# A nanobody against a DUF982 domain protein: reading the interface edit by edit

The target is a DUF982 domain-containing protein from Hyphomicrobiales, shown here as a sequence that may be only one domain of it. The binder is a nanobody, a single antibody domain that makes contact through three loops, CDR1 to CDR3.

Target sequence: MQQQDRPEASQIVWLTPVDLHIEGQGHRILRGPCDALCYLVHEWSSIHGLYYERAKQSCIEALHHTRCAEEARRDVLSAVEHSADQTSH
Starting binder sequence: QVQLQESGGGSVQPGGSLTLSCAASGYGLEFLTFGWFRQAPGKENEGVAAIDRLLGTTTYADSVKGRFTISRDNAKDTVYLRMNSLKPEDTAIYYCASVPMNRDIFREPQYWGQGTQVTVSS

Structure prediction before any mutation:
Amino acid sequence: MQQQDRPEASQIVWLTPVDLHIEGQGHRILRGPCDALCYLVHEWSSIHGLYYERAKQSCIEALHHTRCAEEARRDVLSAVEHSADQTSH
Amino acid sequence: QVQLQESGGGSVQPGGSLTLSCAASGYGLEFLTFGWFRQAPGKENEGVAAIDRLLGTTTYADSVKGRFTISRDNAKDTVYLRMNSLKPEDTAIYYCASVPMNRDIFREPQYWGQGTQVTVSS
Repeated sequence: MQQQDRPEASQIVWLTPVDLHIEGQGHRILRGPCDALCYLVHEWSSIHGLYYERAKQSCIEALHHTRCAEEARRDVLSAVEHSADQTSH
Repeated sequence: QVQLQESGGGSVQPGGSLTLSCAASGYGLEFLTFGWFRQAPGKENEGVAAIDRLLGTTTYADSVKGRFTISRDNAKDTVYLRMNSLKPEDTAIYYCASVPMNRDIFREPQYWGQGTQVTVSS
């Protein structure tokens, strides 16, 4: 018989999900650090700069309960903002 | 992309033991959940055990609890299923599978191995 429980890591959620607007694809919703990690690892197309590495590490730490989940949320937003800013010069 | 390759299948008498291995290669392995499934002749595929690589959390089907143990060796990118006290009902093709860690492996497995036969003859 199949188990249908949510993964333990996905139980950590942010007060407000991160809503990413991807042109031509609509909204990508990240509900917490686990969703964000999977996005950063499997869906990220920009370079892996310092903001990216900080966001990834913060999400890992949030899943291990050694960093506040809302702090990881801020780091994810900073990584997204920095990657979009590549074209503002 | 993730590739999975099972090994360790074979024939054993009831009460015997086998250990299956699943070697993984590809990108993002540390952020995957890995699991074992089995399909006996004429039956639907069923989940057997799973392990989250990052956190090490394990899950087992009720039918195998206490007899089977899933484990990982992260240095070798390999997941194991140690099967003890084997019964004829455990005869099946065993498949390794994986999925991003934010998904339920038993509902949405994404990557599959080719399977390895386990036969427990009475």

Residues are numbered sequentially along each chain as shown. Structures and outcomes alike are computed, not measured: each effect comes from comparing a structure prediction model's interface scores with and without the edit.

## The site

The binder sits on a largely helical surface of the target. In the starting model, binder Tyr27 and Phe31 in CDR1 lie against target Val41, and Phe31 also reaches target Leu37 and Ile60. Leu54 and Leu55 in CDR2 rest on target His64, with Leu55 also on Ala9, while Thr57 hydrogen-bonds to target Glu8. In CDR3, Pro100, Met101 and Asn102 cover the stretch around target Cys34 and Cys38, and Asn102 hydrogen-bonds to target Asp35. Phe106 lies on target Gln2. The surface is mostly greasy, with polar and charged groups among the hydrophobic ones.

## CDR1 and CDR2 aromatics, and the edge of CDR3

The first step pairs p.Tyr27Trp in CDR1 with p.Leu55Phe in CDR2. Tyr27 lies on target Val41, and Leu55 on Ala9 and His64. Versus the current lead, the double variant is probably the weaker binder, so the starting design stays in place. Trp27 now hydrogen-bonds through its side chain to the backbone of Val41, and Phe55 adds Leu63 to its neighbours, but Thr57 loses its bond to Glu8. That loss may contribute; the two edits cannot be separated here.

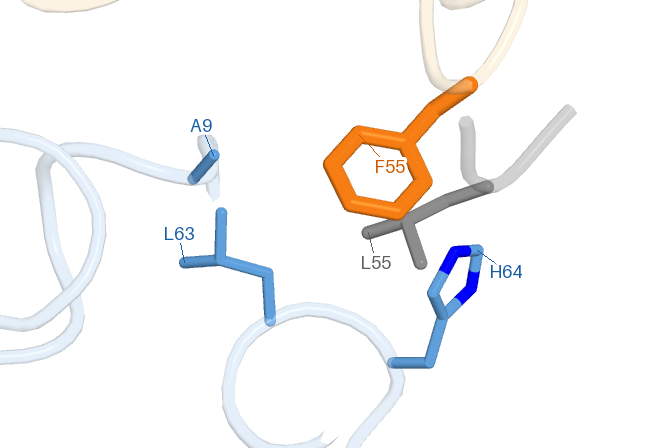
Close-up of p.Leu55Phe with target Ala9, Leu63 and His64; the old side chain is gray, the new one orange and the target's residues blue. Dashes in these pictures mark polar contacts in a single prediction; the discussion ignores those that don't recur across predictions.

The next step joins p.Arg53Val in CDR2 to p.Asp104Pro in CDR3. Arg53 has no lasting contact, and Asp104 only grazes target Gln3 and Gln4. If both edits go ahead, the current lead is expected to be outperformed as a binder of the target, and both are carried forward. Pro104 now rests against target Asp5, whereas Val53 still touches nothing steadily. Removing a negative charge close to an acidic target residue is a plausible benefit, though the pair was only tried together.

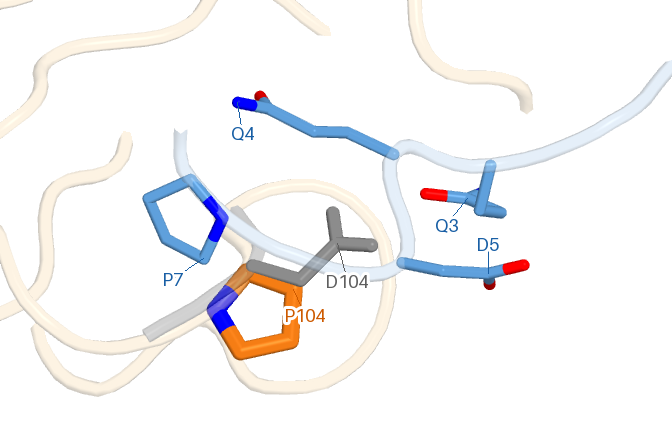
Close-up of p.Asp104Pro with target Gln3, Gln4, Asp5 and Pro7.

## CDR1 beside Val41 and Lys56

Now p.Phe31Val is made alone. In the current lead, Phe31 covers target Leu37, Val41, Lys56 and Ile60. Owing to p.Phe31Val, the complex is predicted to strengthen, and Val31 joins the lead. The valine keeps Leu37 and Val41, gains His42 and gives up Lys56 and Ile60. Nearby, the backbone of Gly28 hydrogen-bonds to His42, and Glu30 forms a salt bridge with Lys56. The smaller side chain may leave room for that pairing of opposite charges.

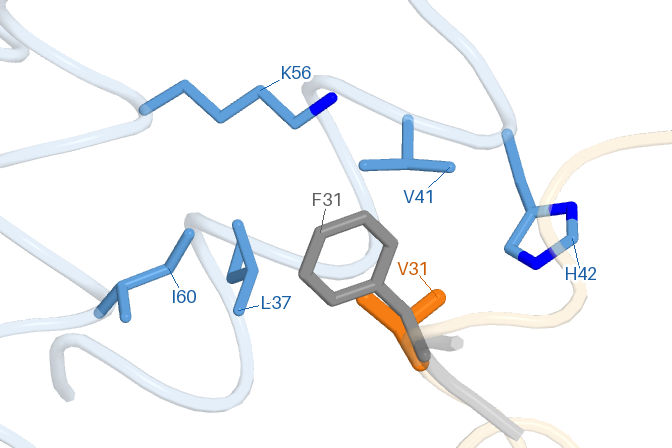
Close-up of p.Phe31Val with target Leu37, Val41, His42, Lys56 and Ile60.

The following step combines p.Gly28Asp with p.Val31Phe, which puts the original phenylalanine back. Gly28 holds its backbone bond to target His42, and Val31 sits on Leu37, Val41 and His42. Predicted call for the pair: worse. The lead keeps Gly28 and Val31. Phe31 recovers Lys56 and Ile60, and Asp28 lies on Val41, but the Gly28 bond and the Glu30 salt bridge both disappear. Losing two polar links probably outweighs the extra greasy contact.

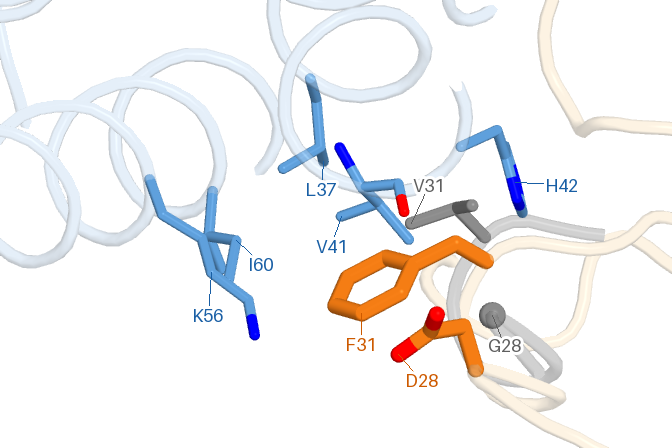
Close-up of p.Val31Phe and p.Gly28Asp with target Leu37, Val41, His42, Lys56 and Ile60.

Next come p.Tyr27Asn in CDR1 and p.Asp52Met in CDR2. Tyr27 both lies on target Val41 and hydrogen-bonds to its backbone; Asp52 makes no lasting contact. Relative to the current lead, the two edits are predicted to have strengthened the association with the target, and both are kept. Asn27 merely brushes His42, while Met52 settles on Ala9. Met101 gains Leu37 and Cys38 as Pro100 lets go of Cys38. Greasy methionine suits Ala9 better than a charged aspartate would, a likely but unisolated reason.

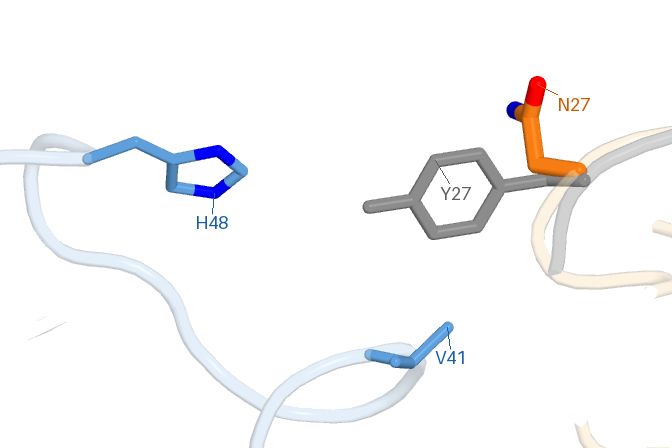
Close-up of p.Tyr27Asn with target Val41 and His48.

## CDR2 beside Leu63 and His64

In CDR2, p.Leu55Ala is paired with p.Thr58Pro. Leu55 now lies on target Leu63 and His64; Thr58 has no steady partner. The variant's grip on the target is predicted to be looser than before, and the lead is unchanged. Ala55 only skims Ala9 and His64, and the binder shifts its pose. Met52 reaches Pro7, Pro104 reaches Arg6 and Leu54 gains a backbone hydrogen bond to His64, but Gly28 loses its bond to His42, Leu54 leaves Leu63 and Met101 leaves Cys38. Alanine is probably too small to fill leucine's place.

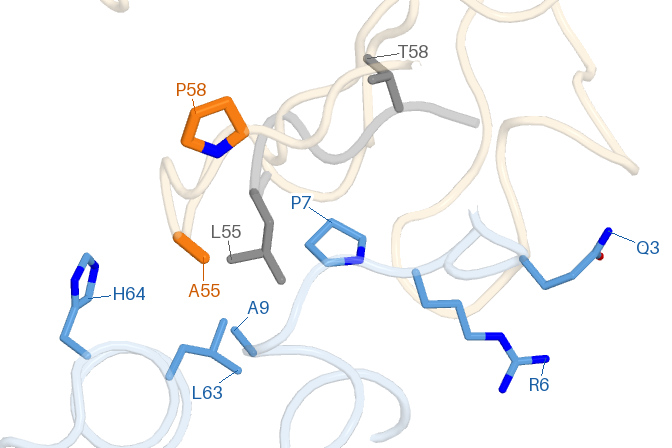
Close-up of p.Leu55Ala and p.Thr58Pro with target Gln3, Arg6, Pro7, Ala9, Leu63 and His64.

Then p.Leu32Gly in CDR1 is tried with p.Thr59Asp in CDR2. Leu32 just grazes target His42, and Thr59 has no steady contact. Versus the current lead, this variant is probably a far weaker binder, and neither edit is kept. The model gives no trustworthy placement, so there are no new contacts to read. The slight contacts lost do not explain so large a drop; glycine's added flexibility in CDR1 is one possibility.

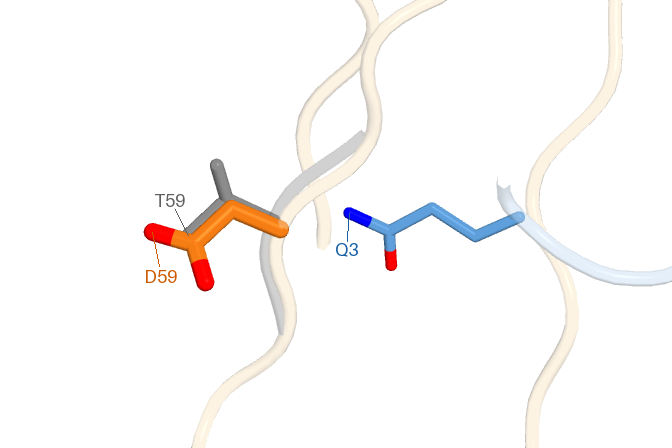
Close-up of p.Thr59Asp near target Gln3, with the variant laid onto the earlier design's pose.

Position 55 returns with p.Leu55Tyr, alongside p.Thr58Phe. Leu55 still covers target Leu63 and His64, and Thr58 is still without a steady contact. If these edits go ahead, the current lead is expected to be much the better binder of the target, so it stands. Tyr55 lies on Ala9 and Leu63 but loses His64, the pose moves, and Pro100 picks up Cys38 and His42. Phe58 finds no lasting partner. A bulkier, partly polar ring probably fits leucine's place poorly.

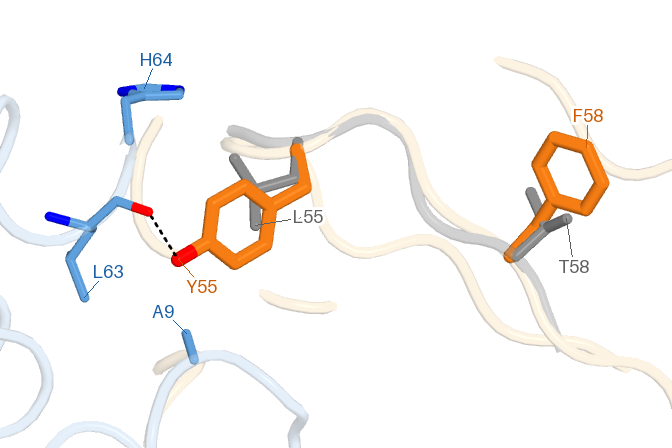
Close-up of p.Leu55Tyr and p.Thr58Phe with target Ala9, Leu63 and His64, with the old binder laid onto the new pose.

## CDR3 beside Cys34 and Cys38

This step pairs p.Thr58Leu in CDR2 with p.Met101Trp in CDR3. Thr58 has no steady contact; Met101 nestles against target Cys34, Leu37 and Cys38. Owing to the two edits, the complex is predicted to weaken greatly, and the lead keeps both original residues. No reliable pose emerges, so the contacts cannot say why. Tryptophan may simply be too large for the place methionine occupies.

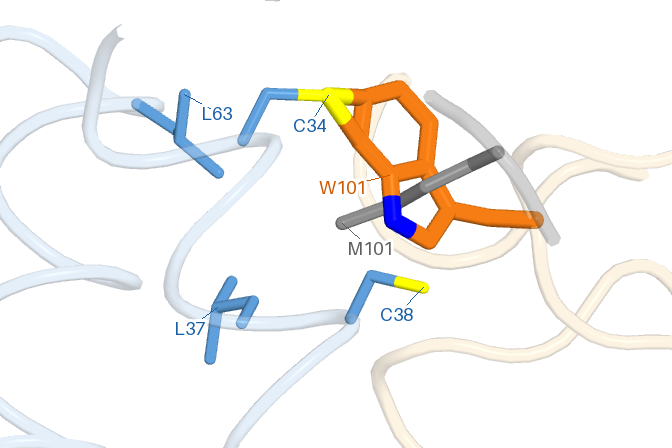
Close-up of p.Met101Trp with target Cys34, Leu37, Cys38 and Leu63.

Two CDR3 neighbours change next, p.Pro100Leu and p.Met101Ile. Pro100 lightly touches target Cys38 and His42, while Met101 covers Cys34, Leu37 and Cys38. Predicted call for the pair: worse. The lead stays as it was. Leu100 sits firmly on Cys38 and His42, and Pro104 and Phe106 gain contacts with Asp5, but Ile101 loses Leu37. Elsewhere Val31 leaves His42, Leu54 leaves Leu63 and Asn102 no longer lies against Asp35. Isoleucine's shorter reach may matter, though this mixed picture does not settle the cause.

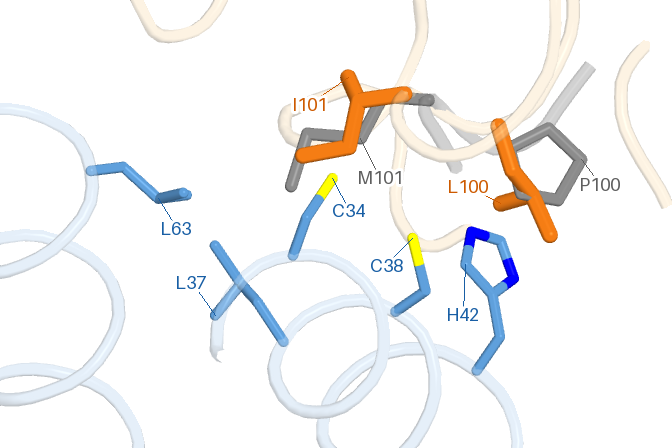
Close-up of p.Met101Ile and p.Pro100Leu with target Cys34, Leu37, Cys38, His42 and Leu63.

## CDR1 charge and the CDR2 surface

A single edit follows, p.Glu30Gly in CDR1. Glu30 carries the salt bridge to target Lys56. Relative to the current lead, p.Glu30Gly is predicted to have greatly weakened the association with the target, and Glu30 stays. Gly30 has no steady contact, the pose shifts and Met52 comes away from Ala9. With no charge to offer Lys56, glycine forfeits the salt bridge, the likeliest source of the loss.

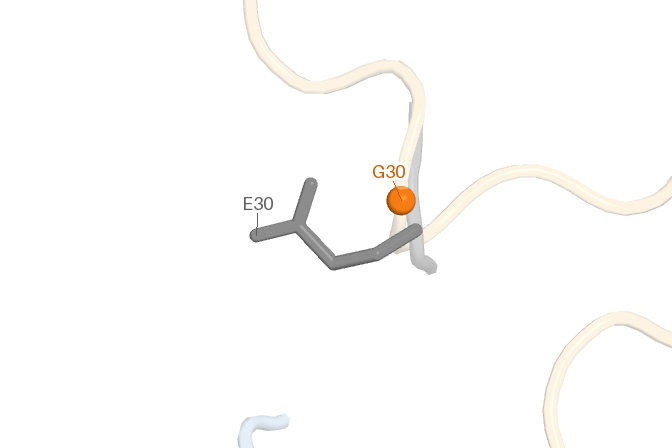
Close-up of p.Glu30Gly with the old binder laid onto the new pose, where no target residue is close enough to be drawn.

The next pair is p.Val31Leu in CDR1 and p.Leu55Gln in CDR2. Val31 rests on target Leu37, Val41 and His42, and Leu55 on Leu63 and His64. The double variant's grip on the target is predicted to be far looser than before, and the lead is untouched. The binder has no dependable position in the model. Glutamine's polar side chain is a doubtful match for Leu63, but the share owed to Leu31 is unknown.

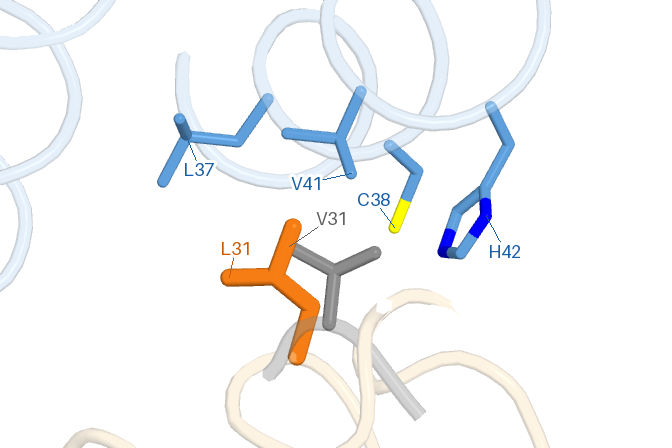
Close-up of p.Val31Leu with target Leu37, Cys38, Val41 and His42.

CDR2 then takes p.Met52Thr together with p.Leu55Ile. Met52 lies on target Ala9, and Leu55 on Leu63 and His64. Versus the current lead, the pair is probably a far weaker binder, and both original residues remain. Thr52 touches nothing steadily, Ile55 moves to Ala9 and gives up Leu63 and His64, and Met101 loses Cys38. Threonine is smaller and more polar than methionine, so lost greasy contact is a reasonable explanation.

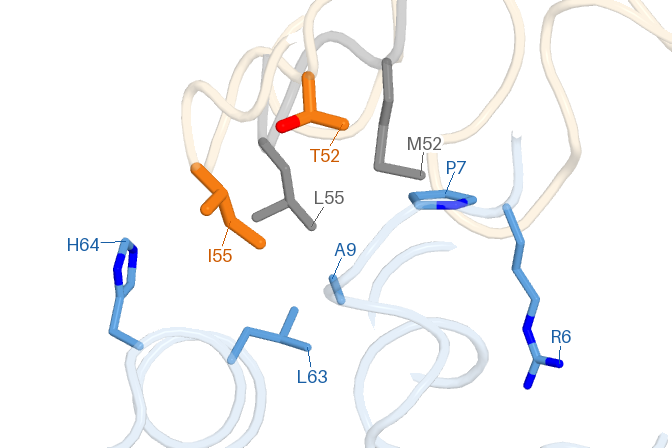
Close-up of p.Leu55Ile and p.Met52Thr with target Arg6, Pro7, Ala9, Leu63 and His64.

Here p.Leu55Phe appears again, this time alone. Leu55 covers target Leu63 and His64. If p.Leu55Phe goes ahead, the current lead is expected to remain the better binder of the target, so leucine stays. Phe55 touches Ala9, Leu63 and His64, and Pro100 gains Cys38, yet Met52 loses Ala9 and Leu54 loses Leu63. The larger ring probably crowds its neighbours off the surface.

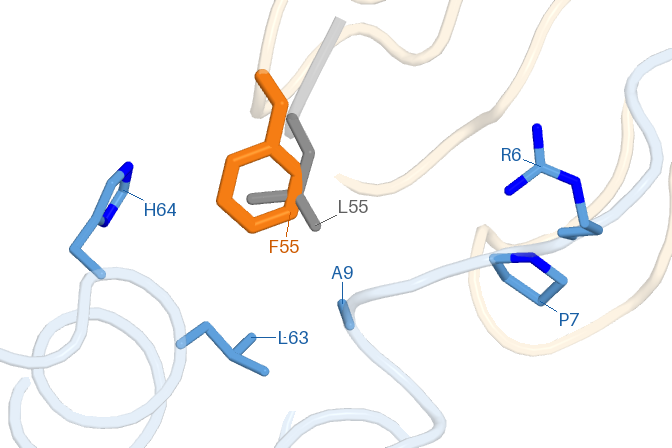
Close-up of p.Leu55Phe with target Arg6, Pro7, Ala9, Leu63 and His64.

Another single edit is p.Thr59Glu, at a CDR2 position with no steady target contact. Owing to p.Thr59Glu, the complex is predicted to stay about as before, and the lead retains Thr59. Glu59 makes no steady contact either, which fits the flat result. It also hints that acidity at 59 was not the main trouble with p.Thr59Asp, without proving it.

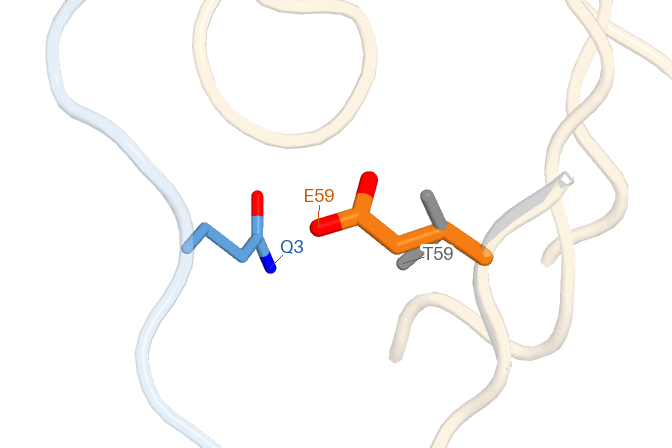
Close-up of p.Thr59Glu near target Gln3, with the old binder laid onto the new pose.

## The CDR2 tip and its neighbours

Now p.Glu30Lys joins p.Leu54Gln. Glu30 pairs with target Lys56, and Leu54 covers Ile60, Leu63 and His64. Predicted call for the pair: far worse. The lead keeps Glu30 and Leu54. The model offers no pose worth interpreting. Lysine would set a positive charge against Lys56, a likely handicap, while polar Gln54 may add to it.

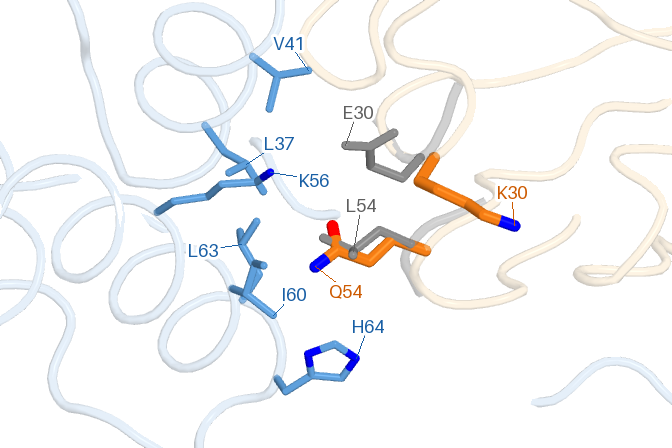
Close-up of p.Leu54Gln and p.Glu30Lys with target Leu37, Val41, Lys56, Ile60, Leu63 and His64, with the variant laid onto the earlier design's pose.

The next step sets p.Leu55Arg beside p.Asn102Asp. Leu55 lies on target Leu63 and His64; Asn102 covers Cys34, Asp35 and Cys38 and hydrogen-bonds to Asp35. Relative to the current lead, the two edits are predicted to have greatly weakened the association with the target, and neither is adopted. Arg55 bonds to the backbone of Leu63, Leu54 gains a backbone bond to His64, and Asp102 forms a salt bridge with target Arg28. But Asp102 also sits near Asp35, and that like-charge repulsion may cost more than the new links return.

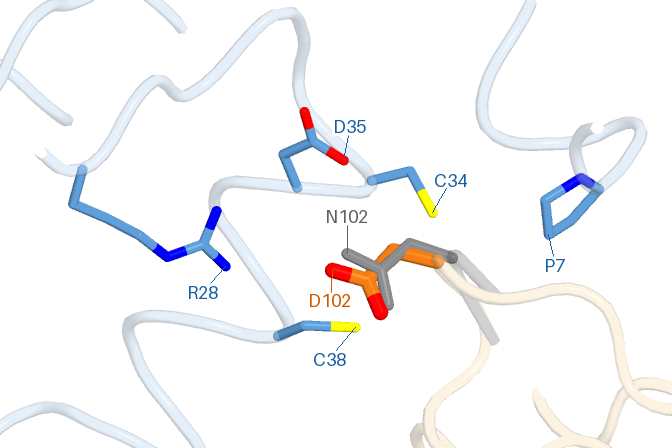
Close-up of p.Asn102Asp with target Pro7, Arg28, Cys34, Asp35 and Cys38, with the old binder laid onto the new pose.

In CDR2 again, p.Leu55Gly is made with p.Thr58Ser. Leu55 has its usual hold on target Leu63 and His64, and Thr58 has none. The variant's grip on the target is predicted to be much looser than before, and the lead stands. Gly55 scarcely meets His64, and Ser58 has no steady contact; Met52 reaches Pro7 and Pro104 reaches Asp5. Those gains probably cannot replace the missing leucine side chain.

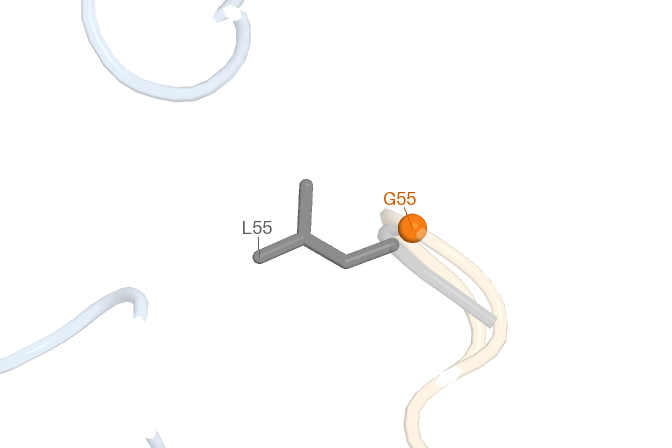
Close-up of p.Leu55Gly with the old binder laid onto the new pose, where no target residue is close enough to be drawn.

The last step makes p.Leu54Pro and p.Thr57Ile. Leu54 spans target Ile60, Leu63 and His64, and Thr57 has no steady contact in the current lead. Versus that lead, the variant is probably a far weaker binder, and both edits are dropped. Pro54 only skims His64, and Ile57 gains nothing lasting. Leu32 and Pro100 pick up His42 and Met52 picks up Pro7, but Met101 loses Cys38. Proline's smaller greasy surface likely leaves much of leucine's area uncovered.

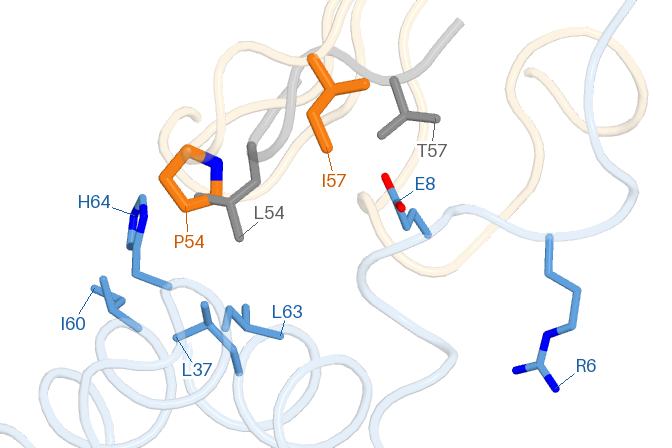
Close-up of p.Leu54Pro and p.Thr57Ile with target Arg6, Glu8, Leu37, Ile60, Leu63 and His64.

The overall best is therefore the lead reached with p.Tyr27Asn and p.Asp52Met, which also carries p.Arg53Val, p.Asp104Pro and p.Phe31Val. It is predicted to bind far better than the starting design.

Final binder sequence: QVQLQESGGGSVQPGGSLTLSCAASGNGLEVLTFGWFRQAPGKENEGVAAIMVLLGTTTYADSVKGRFTISRDNAKDTVYLRMNSLKPEDTAIYYCASVPMNRPIFREPQYWGQGTQVTVSS

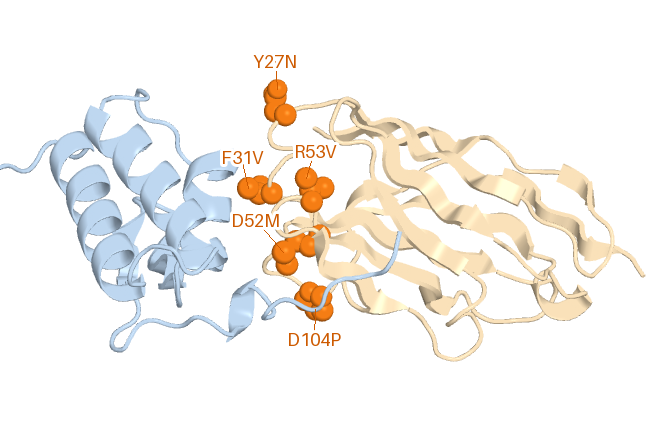
The whole final complex, with the target pale blue, the binder pale orange and the side chains that differ from the start shown as orange spheres.

## What this target wants from a binder

The predictions favor a greasy CDR2 surface. Leucine at 55, against target Leu63 and His64, outranks every replacement tried: phenylalanine fails alone, and alanine, tyrosine, glutamine, isoleucine, arginine and glycine fail in pairs. Leucine at 54 also looks important, though glutamine and proline there were tested only with other edits. Methionine at 52 appears useful against Ala9, with the same caution.

In CDR1, the clearest need is an acid at 30 to meet Lys56; removing it alone is costly. Valine at 31 is favored over phenylalanine, while leucine's effect there is unresolved. Glycine at 28 offers a backbone bond to His42 that is worth preserving.

In CDR3, the predictions favor methionine at 101 against Cys34, Leu37 and Cys38, and a neutral asparagine at 102 beside Asp35, though the alternatives there came only in pairs. Proline at 104 is a promising, unisolated choice near Asp5.

What to avoid, then, is a positive charge facing Lys56, a negative one beside Asp35, and side chains at 55 that are too small, too bulky or too polar. Position 59 seems more forgiving, since glutamate there changes little.